Substitutions in a minibinder against bis(5'-nucleosyl)-tetraphosphatase

The target was bacterial bis(5'-nucleosyl)-tetraphosphatase (asymmetrical).

Target sequence: MIFEKSIGAIVFRKEEDKILFLLLCQATKKNYFGFVKGAQEIGETFEETIKRETMEEAGIEEIKIAPGFEEKESYIFRDIYENPENPPLVKKEVVYYLAETHQKKIKLSEEHTAYKWLEFEEAKNLLKFKGAKAILEKAFIFLNKHDKI

Starting minibinder sequence: MDLRRLRGLRELVQGVLNDVKEYFPDAVYIAFPAIIGEDGEIIQGVERMDKEGKITEIFREPFEEFEKMFNKMDYDERLKFLYEIVKEYENQ

Predicted starting complex, target first:
Amino acid sequence: MIFEKSIGAIVFRKEEDKILFLLLCQATKKNYFGFVKGAQEIGETFEETIKRETMEEAGIEEIKIAPGFEEKESYIFRDIYENPENPPLVKKEVVYYLAETHQKKIKLSEEHTAYKWLEFEEAKNLLKFKGAKAILEKAFIFLNKHDKI
Amino acid sequence: MDLRRLRGLRELVQGVLNDVKEYFPDAVYIAFPAIIGEDGEIIQGVERMDKEGKITEIFREPFEEFEKMFNKMDYDERLKFLYEIVKEYENQ
Repeated sequence: MIFEKSIGAIVFRKEEDKILFLLLCQATKKNYFGFVKGAQEIGETFEETIKRETMEEAGIEEIKIAPGFEEKESYIFRDIYENPENPPLVKKEVVYYLAETHQKKIKLSEEHTAYKWLEFEEAKNLLKFKGAKAILEKAFIFLNKHDKI
Repeated sequence: MDLRRLRGLRELVQGVLNDVKEYFPDAVYIAFPAIIGEDGEIIQGVERMDKEGKITEIFREPFEEFEKMFNKMDYDERLKFLYEIVKEYENQ
């Protein structure tokens, strides 16, 4: 069994008294929105990974990672690229952090086709997978406990 | 075969299977494997491992046919479709 780890970022910004979450749509996942996410490179801290991925995927130059939020999801799949005739089992873990930006303008990479800034209920409805909805809900609860972020 | 399409489809199907697994706590995993057939055709399926380590292949379809079918479904239809496939094998 192979183990893979990715770092995800729930990117948000404040507009007056509203919290807006950034959702991105990958070119390969037609109409499915998700969070910024990518593999941690050798020698990177999770902060460095998040800063790099938010810049590469969304063109965001400045973020502040909210201390105290860390949420994980994991699943097992067969990786057909390693050996298509006998693909290995991979256990993938994604560790999500919460990242604030003041930057409204997004510059998508070629791997993404769309983005949206959405309030919690609209963002939750747009996310299709239960794991993503749960991660977003935990982020929203965290932010409401820390009204002054 | 377009590897970007295959990667995208695999991730979407696995996402739905992860949601399906919540209804089957005795399954260690439910995965969407890809298997090269005798003619070099990639064949897609659903597999499940139980707590004793037994793996059962639940469903099998040529990639192109599965992709066509899956793309016509919305999320709720995909969830129900994969759930019913896995549920049928719980009784075997």

All structures and binding changes came from a model's prediction of each variant's interface, and none was measured.

1. The variant L6→F + L12→Y + I36→Y was predicted to bind more weakly than the starting design, which remained the current lead. In the binder's first helix, L6 had rested against target I80, and L12 against target K29 and Y32, while binder loop residue I36 had met target P84 and E85. The variant could not be placed on the target with confidence. Aromatic rings may have been too bulky at one or more of these aliphatic positions.

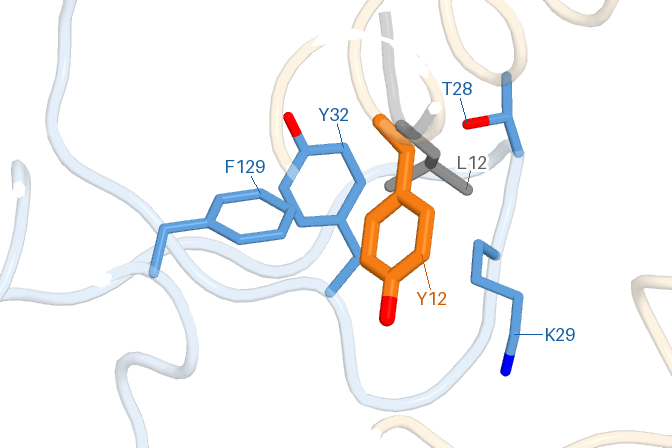
Binder L12→Y, with the old side chain in gray, the new one in orange, and target T28, K29, Y32 and F129 in blue. Each close-up shows one of several predicted models, with close polar atoms joined by dashes; the text goes by what most predictions agree on, which may be fewer bonds.

2. With F32→P in a loop, the binder was predicted to bind much more tightly. Both side chains only grazed target R78, but the neighboring residues gained contacts: binder A34 with target P87, and binder I35 with target I80 and P84. Meanwhile, binder L6 and R10 lost their packing against target I80 and F77, respectively, and binder Q14 lost a hydrogen bond to the backbone of target I76. Proline restricts the backbone and may have held the loop in a shape that suited the target. This variant became the current lead.

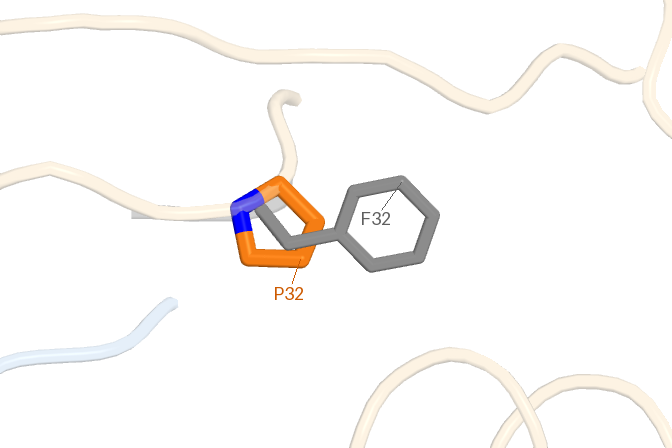
Binder F32→P, with no target residue near enough to be drawn.

3. Adding R7→Y + P33→W + I35→V gave a variant predicted to bind far more weakly than the current lead. Binder R7 had lain against target Y81, binder P33 had brushed target R78, and binder I35 had contacted target I80 and P84. No reliable arrangement emerged for the variant. Replacing a rigid proline or shortening I35 could have unsettled the loop, although the helix substitution may also have mattered.

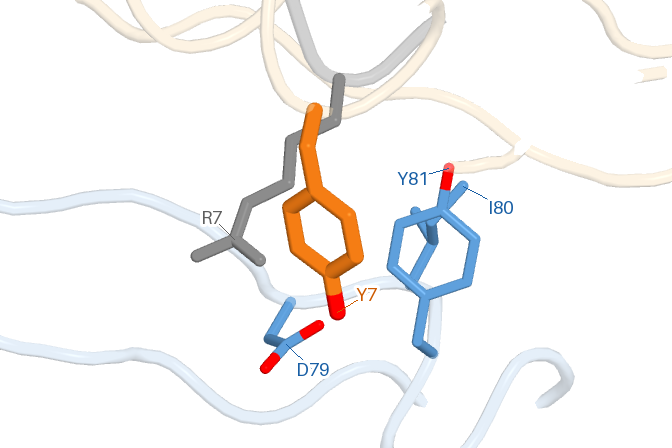
Binder R7→Y beside target D79, I80 and Y81.

4. A34→N led to much weaker predicted binding. The binder's loop alanine had sat against target P87, and with asparagine the model found no convincing complex. A methyl group suits the nonpolar ring of proline, whereas a larger, polar amide may have lacked both room and hydrogen-bond partners.

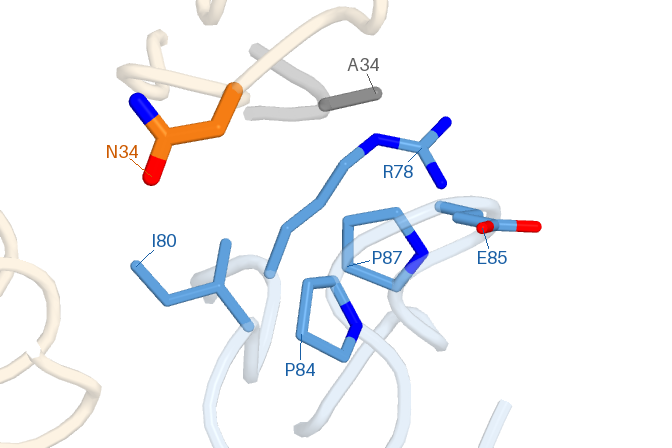
Binder A34→N among target R78, I80, P84, E85 and P87.

5. The L3→R variant was predicted to bind far more weakly. Near the start of the binder's first helix, L3 had packed against target Y81. Where the variant sat was uncertain, but a flexible, charged arginine was plausibly a poor replacement for a compact hydrophobic group against that ring.

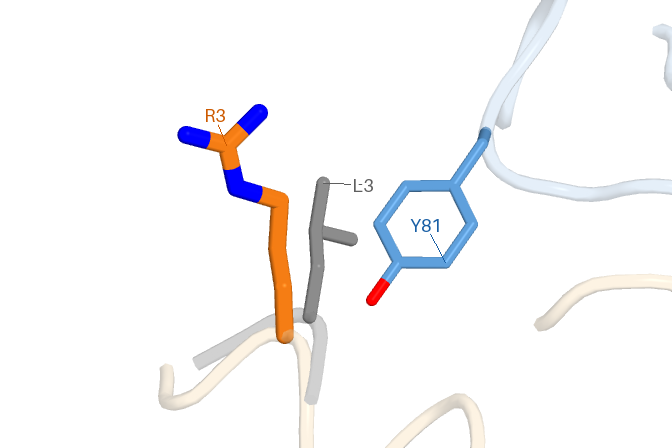
Binder L3→R near target Y81, with the variant overlaid on the earlier design's pose.

6. In the third helix, Y75→Q produced a binder predicted to bind much more weakly. Binder Y75 had leaned on target K128 and F129, and the variant had no dependable placement. A tyrosine ring offers a broad surface to a lysine's carbon chain and to another aromatic ring, which glutamine probably could not match.

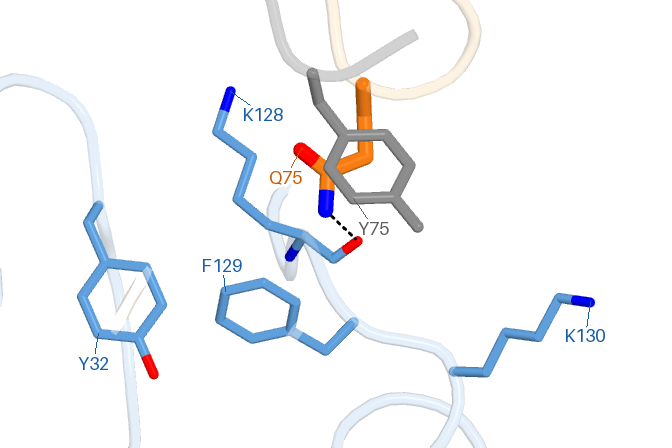
Binder Y75→Q with target Y32, K128, F129 and K130.

7. Predicted binding became far weaker with L12→K. Binder L12 had nestled against target K29 and Y32, and the model could not settle on a complex for the variant. Lysine would have brought a positive charge close to target K29 while giving up branched hydrophobic surface, either of which could explain the result.

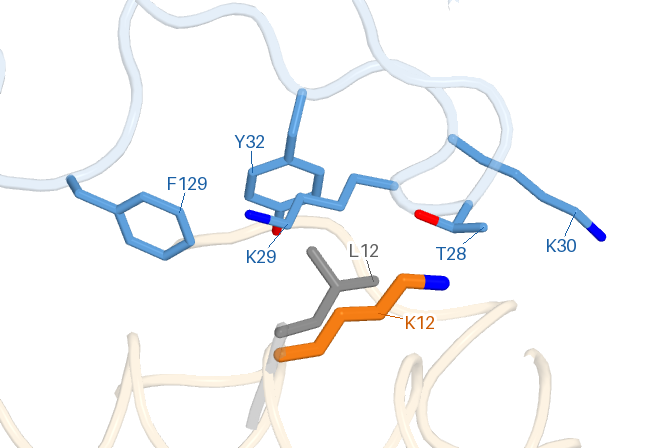
Binder L12→K, overlaid on the earlier design's pose, with target T28, K29, K30, Y32 and F129.

8. The variant carrying L79→Q, in the third helix, was predicted to bind much more weakly. Binder L79 had made no consistent contact with the target, and the variant's position was unresolved, so contacts did not explain the outcome. The leucine may have supported the binder's own fold.

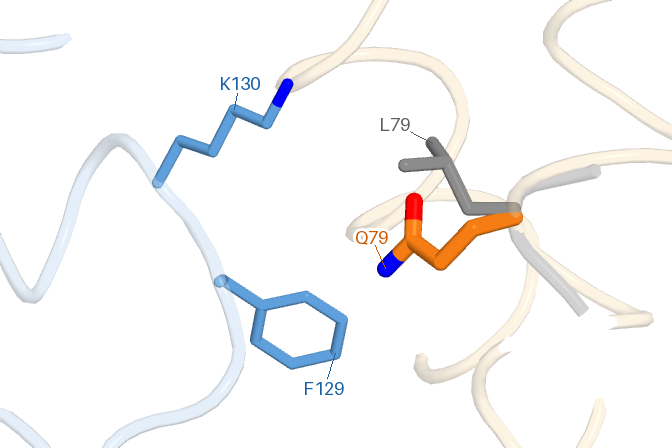
Binder L79→Q, overlaid on the earlier design's pose, with target F129 and K130.

9. Together, Y23→E + A34→V + I35→R gave far weaker predicted binding. Binder Y23, in the first helix, had hydrogen-bonded to target K130. In the binder's loop, A34 had met target P87, and I35 had met target I80 and P84. No trustworthy complex was obtained. Glutamate can in principle pair with lysine, but crowding at position 34 or a charge on the nonpolar patch at position 35 may have outweighed any such benefit.

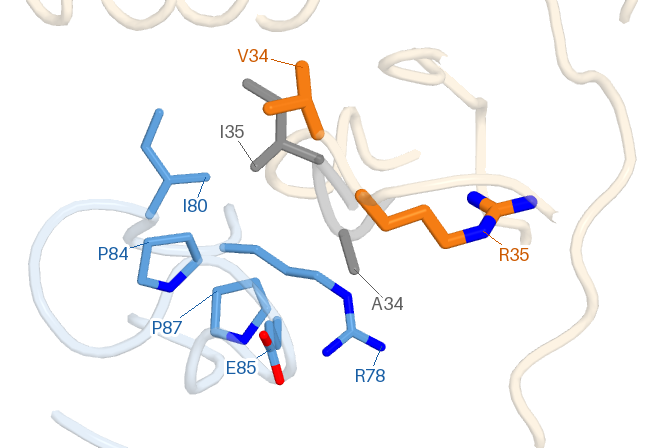
Binder A34→V and I35→R, overlaid on the earlier design's pose, with target R78, I80, P84, E85 and P87.

10. With G8→Y + L12→Y + Q14→W, all in the first helix, the binder was predicted to bind much more weakly. Binder G8 had only skimmed target T28, binder L12 had contacted target K29 and Y32, and binder Q14 had lain against target Y75 and F77. The variant could not be positioned reliably, perhaps because the large rings kept the helix from seating. As in variant 1, L12→Y came with other substitutions, so its own effect was unknown.

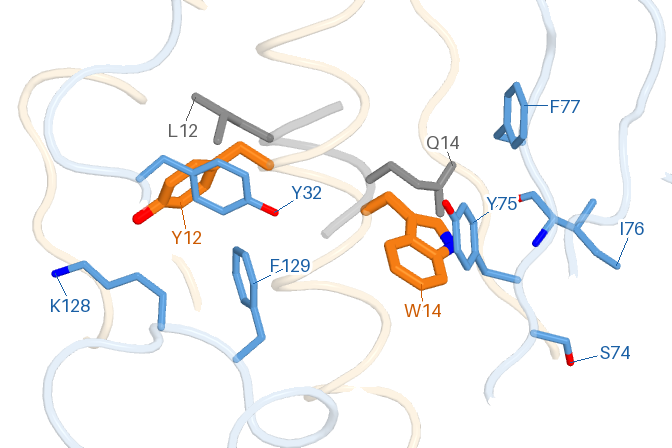
Binder L12→Y and Q14→W with target residues including Y32, Y75, F77 and F129.

11. The combination L6→I + R7→M + L12→I, also in the first helix, was predicted to bind much more tightly. Where binder R7 had packed against target Y81 alone, M7 reached both target I80 and Y81. Binder I6 only brushed target I80, as leucine had, and binder I12 kept the contacts with target K29 and Y32. Flexible, nonpolar methionine plausibly suited its hydrophobic patch better than arginine, although no variant separated its effect from those of the isoleucines. These substitutions joined F32→P in the current lead.

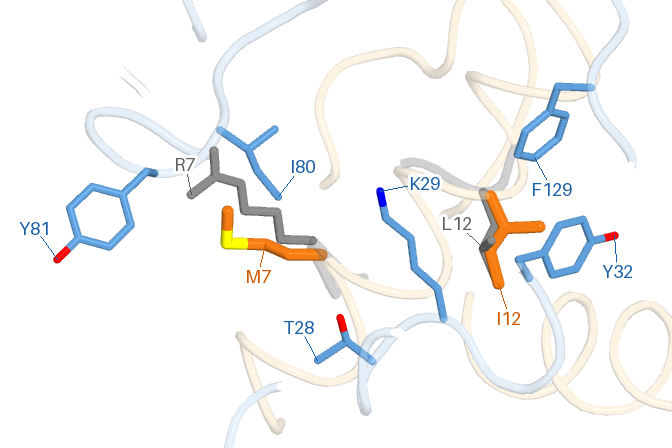
Binder R7→M and L12→I with target T28, K29, Y32, I80, Y81 and F129.

12. Relative to that new lead, R10→M was predicted to bind more weakly. Binder R10, in the first helix, had packed against target I80 and hydrogen-bonded to the backbone of target R78. Methionine kept the packing, but its side chain could not donate that bond, and binder E47 also lost its packing against target R78. Position 10 thus appeared to need a polar tip as well as a carbon chain.

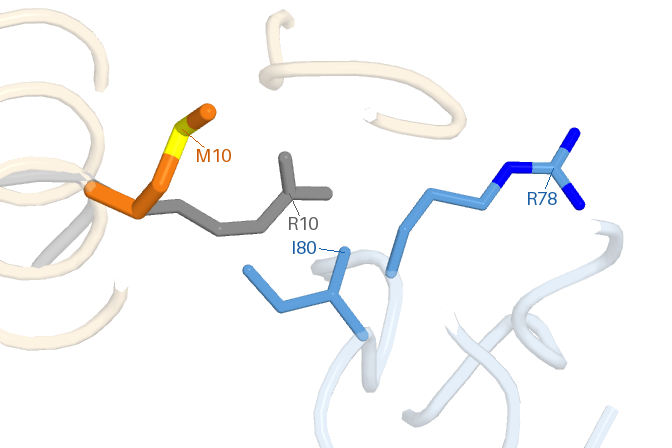
Binder R10→M beside target R78 and I80.

13. A34→Y yielded a variant predicted to bind far more weakly than the current lead. Binder A34 had still been tucked against target P87, and with tyrosine the complex was poorly defined. Since asparagine had also fared badly here, the simplest inference was that this loop position had little room beyond a methyl group.

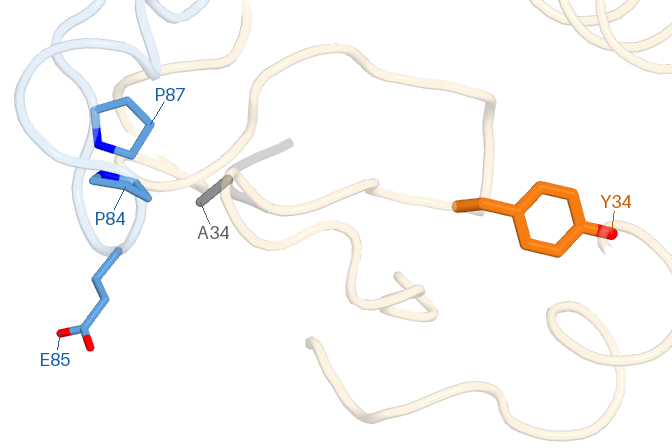
Binder A34→Y, overlaid on the earlier design's pose, with target P84, E85 and P87.

14. Much weaker binding was predicted for I36→N. In the binder's loop, I36 had covered target P84 and E85, while the variant found no well-supported placement. Isoleucine can pack against both a proline ring and the carbon portion of glutamate, and a polar amide probably served less well.

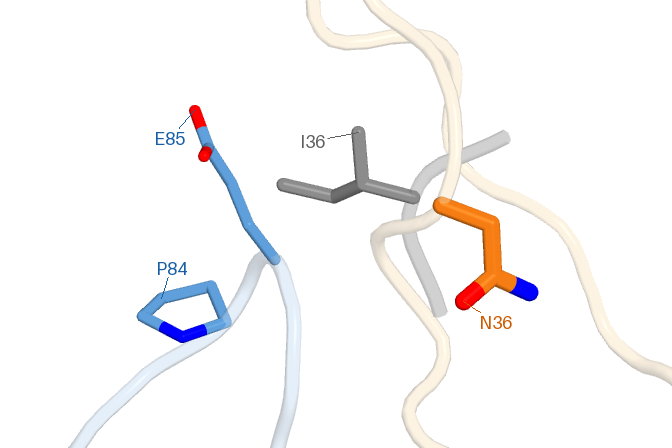
Binder I36→N next to target P84 and E85.

15. The variant E22→P + A31→T + M49→G was predicted to bind far more weakly. Binder E22 (first helix), A31 (first strand) and M49 (second strand) had made only glancing contact with target K130, I76 and L89, respectively. The variant's placement was uncertain, and such light contacts explained little. Damage to the fold seemed more likely, since proline disrupts helices and glycine tends to destabilize strands.

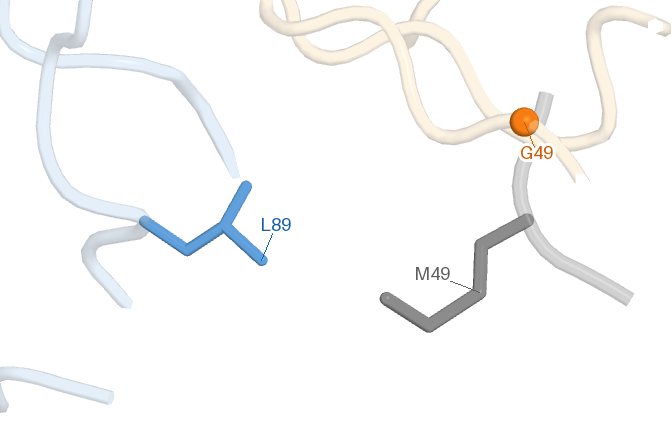
Binder M49→G, overlaid on the earlier design's pose, near target L89.

16. With R78→M in its third helix, the binder was predicted to bind much more weakly. Binder R78 had hydrogen-bonded to target Y32, which methionine scarcely reached. Elsewhere, binder V28 gained packing against target I76, and binder I30 against target I76 and F77. However, binder R10, Q14 and D19 lost packing against target I80, Y75 and F129, respectively. The hydrogen bond may have helped hold the whole binder in register.

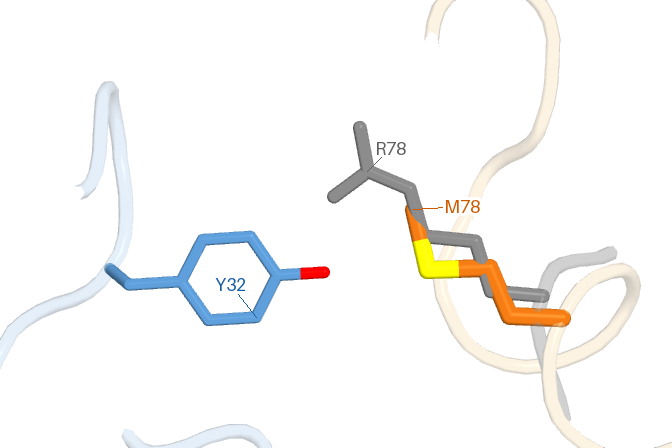
Binder R78→M beside target Y32.

The best design overall was variant 11, carrying L6→I + R7→M + L12→I + F32→P. It was predicted to bind much more tightly than the starting design, and its interface was modelled with confidence.

Final minibinder sequence: MDLRRIMGLREIVQGVLNDVKEYFPDAVYIAPPAIIGEDGEIIQGVERMDKEGKITEIFREPFEEFEKMFNKMDYDERLKFLYEIVKEYENQ

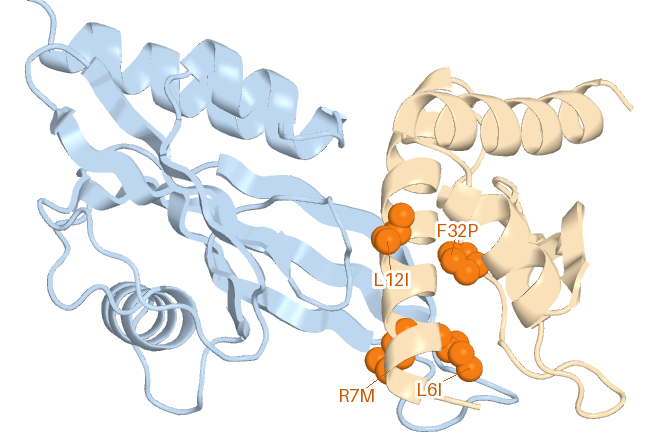
The whole final complex, with the target in pale blue, the binder in pale orange, and side chains that differ from the start as orange spheres.

The predictions favored nonpolar side chains of moderate size in the binder's first helix: leucine at position 3, and the combination that placed methionine at 7 against target I80 and Y81 and isoleucine at 12 against target K29 and Y32. In the binder's loop, they favored proline at 32, a small alanine at 34 against target P87, and isoleucines at 35 and 36 along target I80, P84 and E85. At binder position 75, they preferred an aromatic ring against target K128 and F129.

Arginine was favored over methionine at binder positions 10 and 78, where it hydrogen-bonded to the backbone of target R78 and to target Y32, respectively. The final model also held salt bridges from binder E11 to target K29 and from binder E47 to target R78, along with hydrogen bonds from binder D19 and Y23 to target K130, though none of these was tested alone.

The predictions disfavored positive charge at binder positions 3 and 12, larger side chains at 34, and polar amides at 36, 75 and 79. They also went against combinations that loaded the interface with aromatic rings or put proline into a helix and glycine into a strand.